# Shaping a nanobody against a Strongyloides thioredoxin-like protein

The surface this nanobody covers is formed mainly by two helical stretches and a nearby loop of a thioredoxin-like protein from Strongyloides. It mixes aromatic and sulfur-containing side chains with polar and charged ones. Every structure and every effect on binding described here comes from computation, with nothing measured.

Target sequence: MLPHLQNGWQVDQAILSEEDRVVVIRFGHDWDTQCMKMDETLFKIANKIKNFAVIYLVDITQVPCFNVMYELYDPVTVMFFFRNKHIMVDLGTGNNNKINWPIENGQELIDIIETVYRGARKGRGLVVSPKDYSTKYKY

Starting nanobody: EVQLQASGGGLVQAGGSLRLSCAASRSISSLKAMGWYRQAPGKQRELVASIISDGTTYYPDSVKGRFAISRDNAENTVYLQMNSLKPEDTAVYYCNTYDRDYRLFWGQGTQVTVSS

Residues are numbered sequentially along each chain, without an antibody numbering scheme. The nanobody's framework meets the helix carrying the target's Trp9 and Asp12. Its CDR2 loop lies by target residues Pro64 and Val68, while CDR3 reaches from Asp12 to Met69, Tyr70 and the loop from Asn84 to His86. Each round tests one mutation against the current lead, the best design so far.

## CDR3 and CDR2 around the target's helices

What happens when Y98F removes a hydroxyl from the nanobody's CDR3? The result is a large predicted loss. Tyr98 hydrogen-bonds to the target's Asp12 and rests against Phe66 and Met69, whereas the variant yields no reliable model of the complex. Phenylalanine keeps the ring, so the polar link to Asp12 is probably what is missed.

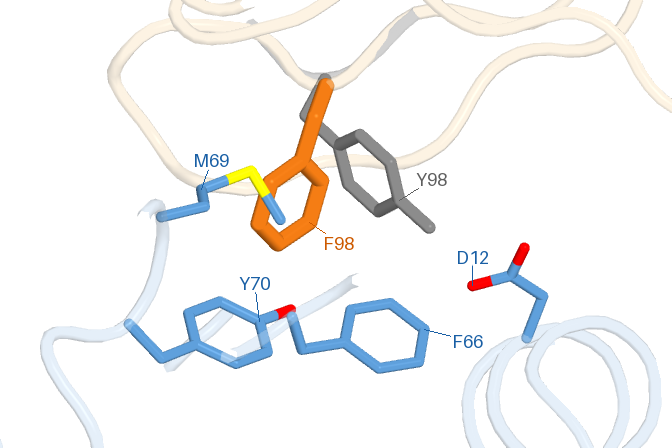
Y98F laid onto the earlier pose, with the old side chain in gray, the new one in orange and target residues Asp12, Phe66, Met69 and Tyr70 in blue. Each close-up shows one of several predicted models, with close polar atoms joined by dashes; the text counts only contacts that most of the models share.

How does R100S, farther along CDR3, fare? It is expected to enhance affinity, and the variant becomes the current lead. Neither arginine nor serine keeps a lasting hold on the target, so the contacts do not explain the gain.

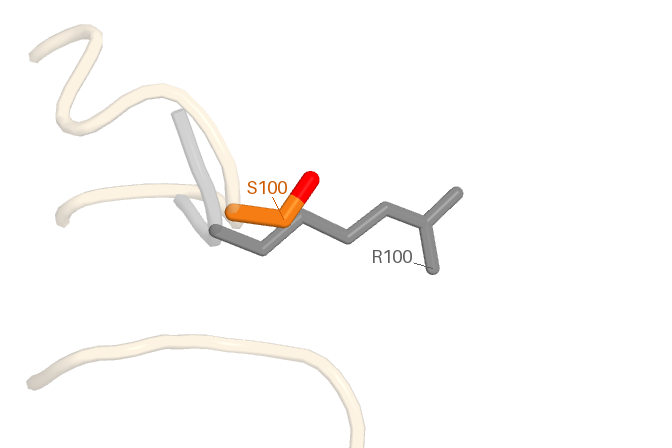
R100S, with no target residue near enough to be drawn.

What does a larger ring in CDR2 do, as in Y58W? This variant is predicted to bind far worse. Tyr58 lies against the target's Pro64 and Cys65, and with tryptophan no dependable binding arrangement emerges. The bulkier ring may not fit this spot.

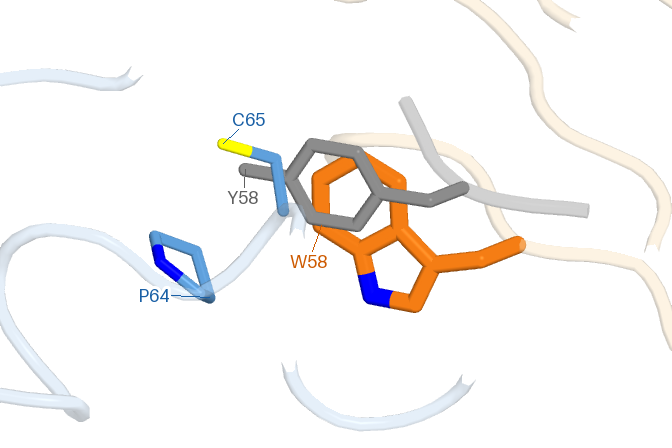
Y58W beside target residues Pro64 and Cys65.

Back in CDR3, what is the effect of an acid, Y98D? It is expected to reduce affinity sharply, and the variant cannot be placed on the target with any certainty. Aspartate gives up the ring that touches Phe66 and Met69, and would probably bring a negative charge near the target's own Asp12.

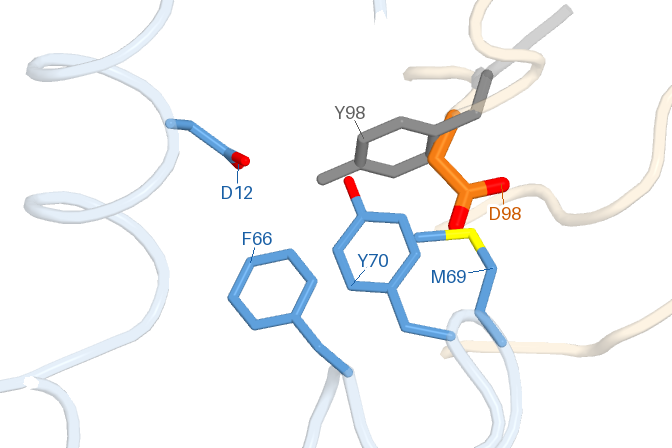
Y98D laid onto the earlier pose, with target residues Asp12, Phe66, Met69 and Tyr70.

And the opposite charge, Y98K? This brings a large predicted gain and is carried forward alongside R100S. Lys98 replaces the tyrosine's hydrogen bond to Asp12 with a salt bridge, still touches Met69 and adds a hydrogen bond to the target's Tyr70, though it leaves Phe66. Elsewhere, the nanobody's Ala33 now meets Met69 and its Tyr102 hydrogen-bonds to the Met69 backbone, while its Leu104 loses touch with the target's Leu16.

Taken together, the variants suggest that position 98 needs a hydrogen-bond donor for Asp12, ideally a positively charged one. Tyrosine and lysine can donate, whereas phenylalanine and charged aspartate cannot.

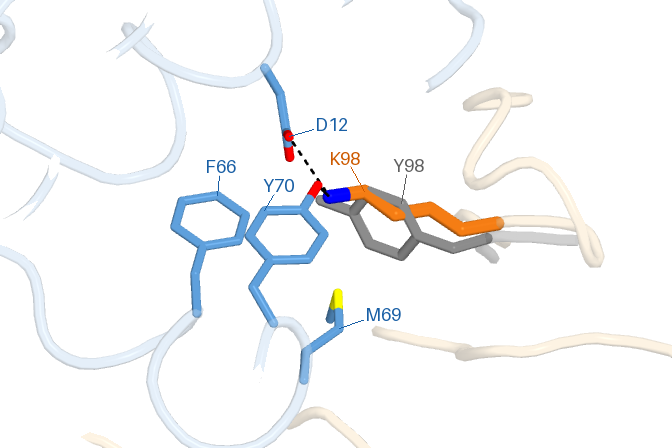
Y98K among target residues Asp12, Phe66, Met69 and Tyr70.

## CDR3 along the loop from Asn84 to His86

What follows when L104Y puts an aromatic ring near the end of CDR3? The design ranks far worse. Leu104 sits against the target's Asp12 and makes a backbone hydrogen bond to Asn84, linking helix and loop. The tyrosine variant has no trustworthy modelled fit, perhaps because the ring is too large for that space.

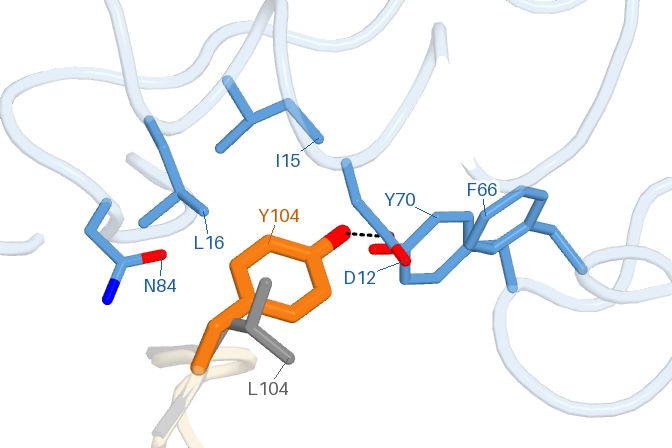
L104Y with nearby target residues, including Asp12, Leu16, Phe66, Tyr70 and Asn84.

Does lengthening an acidic side chain with D101E matter? Predicted binding is about the same, so the current lead keeps Asp101. Both acids lie against the target's Lys85 and form a salt bridge with it, and both keep a backbone-to-backbone hydrogen bond with His86. A flexible lysine can plausibly accommodate either length.

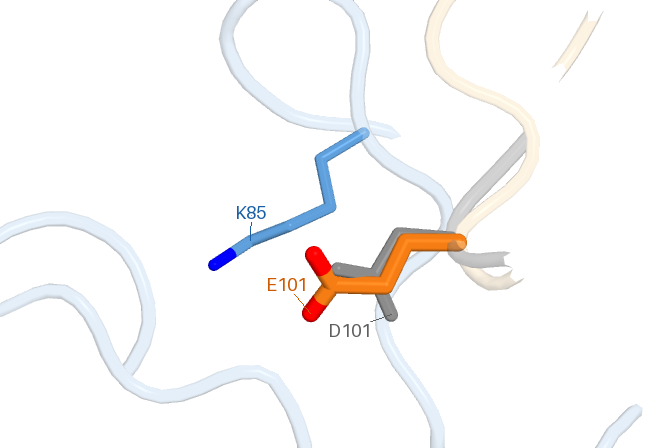
D101E next to the target's Lys85.

What about trading a positive charge for a ring with R103Y? The design ranks about level with the current lead, and Arg103 stays. Tyrosine covers the target's Asn84 and Lys85 as arginine does, although the nanobody's Lys98 loses contact with Met69. A positive charge appears to be dispensable here.

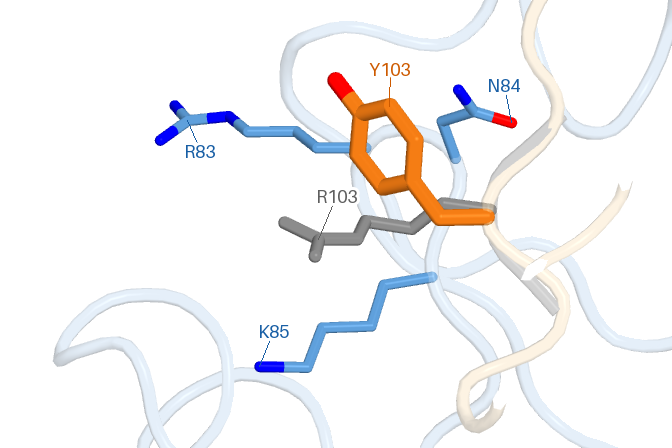
R103Y beside target residues Arg83, Asn84 and Lys85.

How does the same position respond to an acid, R103E? A large loss of affinity is predicted. Glutamate still touches Asn84 and Lys85, so the contacts offer no explanation. An acid next to a target lysine may look attractive, but proximity alone does not guarantee a useful charge pair.

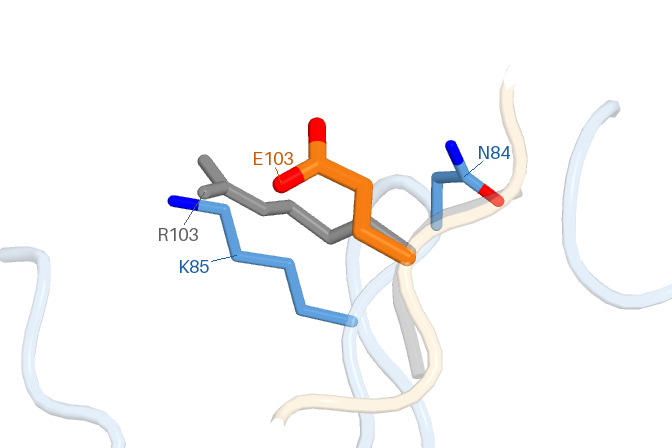
R103E beside target residues Asn84 and Lys85.

What if D101P stiffens the CDR3 backbone? The variant is predicted to bind much worse, and its position on the target is left uncertain. Proline cannot form the salt bridge to Lys85, and its ring may distort the backbone that pairs with His86. Aspartate and glutamate preserve both features, so these rounds cannot tell which matters more.

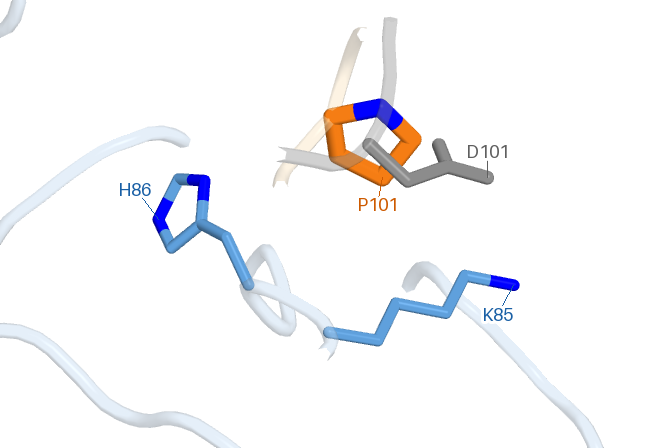
D101P near target residues Lys85 and His86.

## The contacts with Val68 and Asp12

In CDR2, what comes of adding a charge with T56K? Expected affinity is essentially unchanged, and the mutation is not kept. Threonine and lysine both touch the target's Val68, and lysine finds no new partner, which suggests a fairly tolerant position.

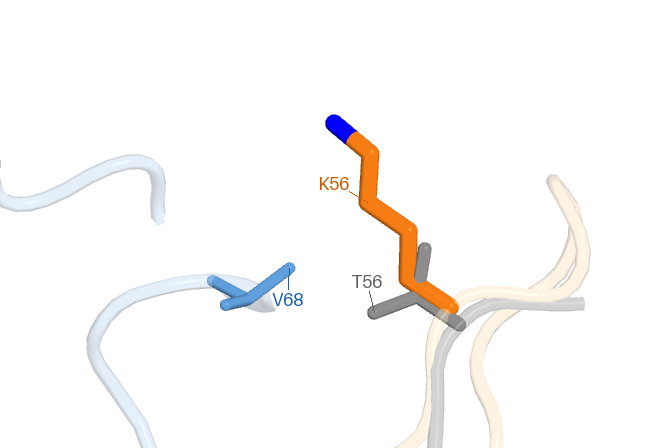
T56K next to the target's Val68.

Returning to CDR3, how does the polar replacement L104N perform? It ranks far below the current lead. Asparagine retains the contact with Asp12 and the backbone hydrogen bond to Asn84, but the nanobody's Lys98 loses its hydrogen bond to the target's Tyr70. Since tyrosine also fares poorly, leucine's moderate size and nonpolar character may both help to seat this part of CDR3.

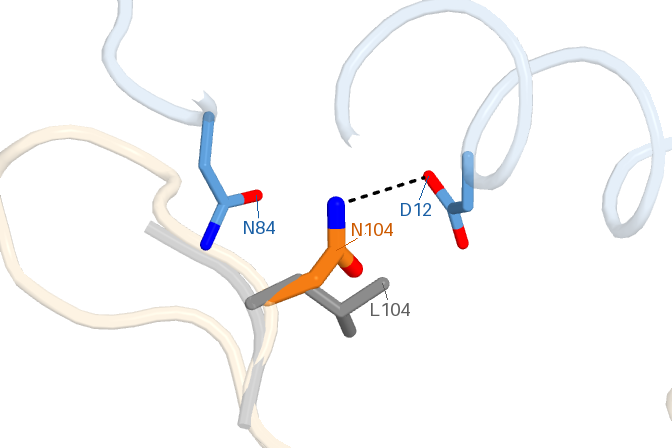
L104N by target residues Asp12 and Asn84.

## CDR3 beside Tyr70 and His86

What does Y102D, a small acid in place of a ring, do in CDR3? It is expected to reduce affinity greatly. Tyr102 rests on the target's Met69, Tyr70 and His86 and hydrogen-bonds to the Met69 backbone, while the aspartate variant gives no credible complex. A short, charged side chain is probably a poor match for these largely nonpolar surroundings.

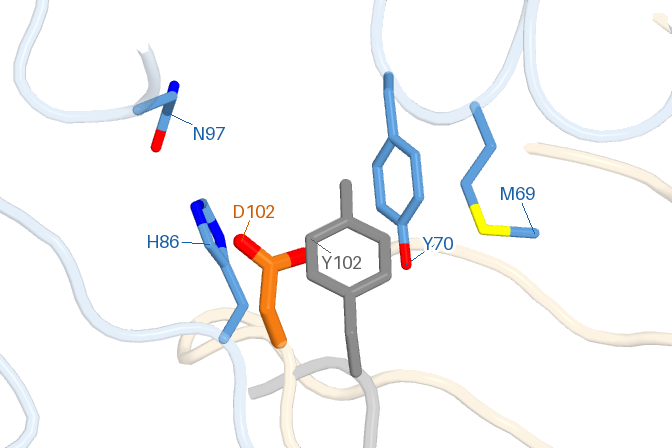
Y102D with nearby target residues, including Met69, Tyr70 and His86.

What about an aliphatic side chain, Y102L? This variant is predicted to bind better and becomes the current lead. Leucine gives up both the contact and the hydrogen bond with Met69 but stays against Tyr70 and His86. A good hydrophobic fit there seems to count for more than the tyrosine's polar interaction.

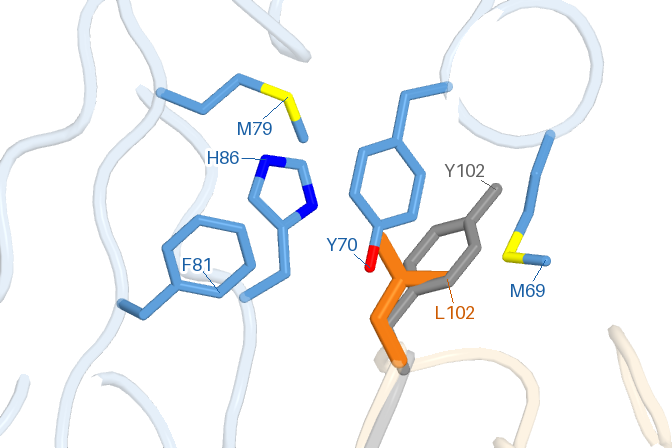
Y102L among target residues Met69, Tyr70, Met79, Phe81 and His86.

And if L102V shortens that side chain? The outcome is a steep predicted loss, so leucine remains. Valine still touches Tyr70 and His86, but the nanobody's Lys98 no longer hydrogen-bonds to Tyr70. Being shorter and branched next to the backbone, valine may fill the site less well than leucine or tyrosine and shift its neighbours.

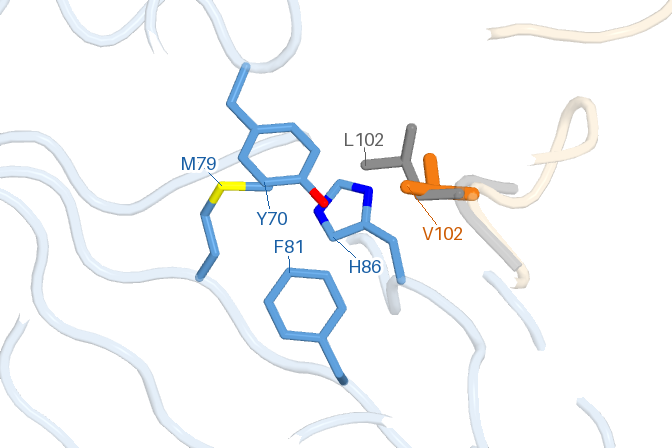
L102V among target residues Tyr70, Met79, Phe81 and His86.

## What the target asks of a binder

The best design overall carries Y98K, R100S and Y102L, all in CDR3. It is predicted to bind far better than the starting nanobody, and its interface is modelled with confidence.

Final nanobody: EVQLQASGGGLVQAGGSLRLSCAASRSISSLKAMGWYRQAPGKQRELVASIISDGTTYYPDSVKGRFAISRDNAENTVYLQMNSLKPEDTAVYYCNTKDSDLRLFWGQGTQVTVSS

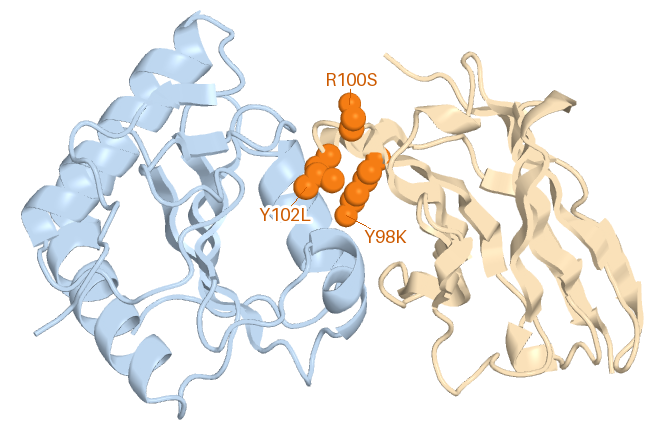
The final complex, with the target in pale blue, the nanobody in pale orange and the side chains that differ from the start as orange spheres.

In this model, the nanobody's framework residues Tyr37, Gln44, Arg45 and Trp106 surround the target's Trp9. Tyr37 also hydrogen-bonds to Asp12, and Gln44 to Asn7 and Gln10. The nanobody's Leu47 touches the target's Cys65, and its Lys32, Ala33 and Ile52 meet Met69. None of these nanobody positions is varied, so their individual importance is untested.

The predictions favor lysine at nanobody position 98, where it can pair with the target's Asp12 and hydrogen-bond to Tyr70. They favor leucine at 102 against Tyr70 and His86, and leucine again at 104 between Asp12 and Asn84. Position 101 does well with either acid beside Lys85 and a backbone able to pair with His86, and tyrosine suits 58 over Pro64 and Cys65. Serine is preferred to arginine at 100 for reasons the contacts do not reveal. There is some freedom at 56, which accepts threonine or lysine, and at 103, which accepts arginine or tyrosine.

The predictions argue against acids at 98, 102 and 103, phenylalanine at 98 and proline at 101. They also disfavor greater bulk at 58 and 104, asparagine at 104, and a side chain as short as valine at 102.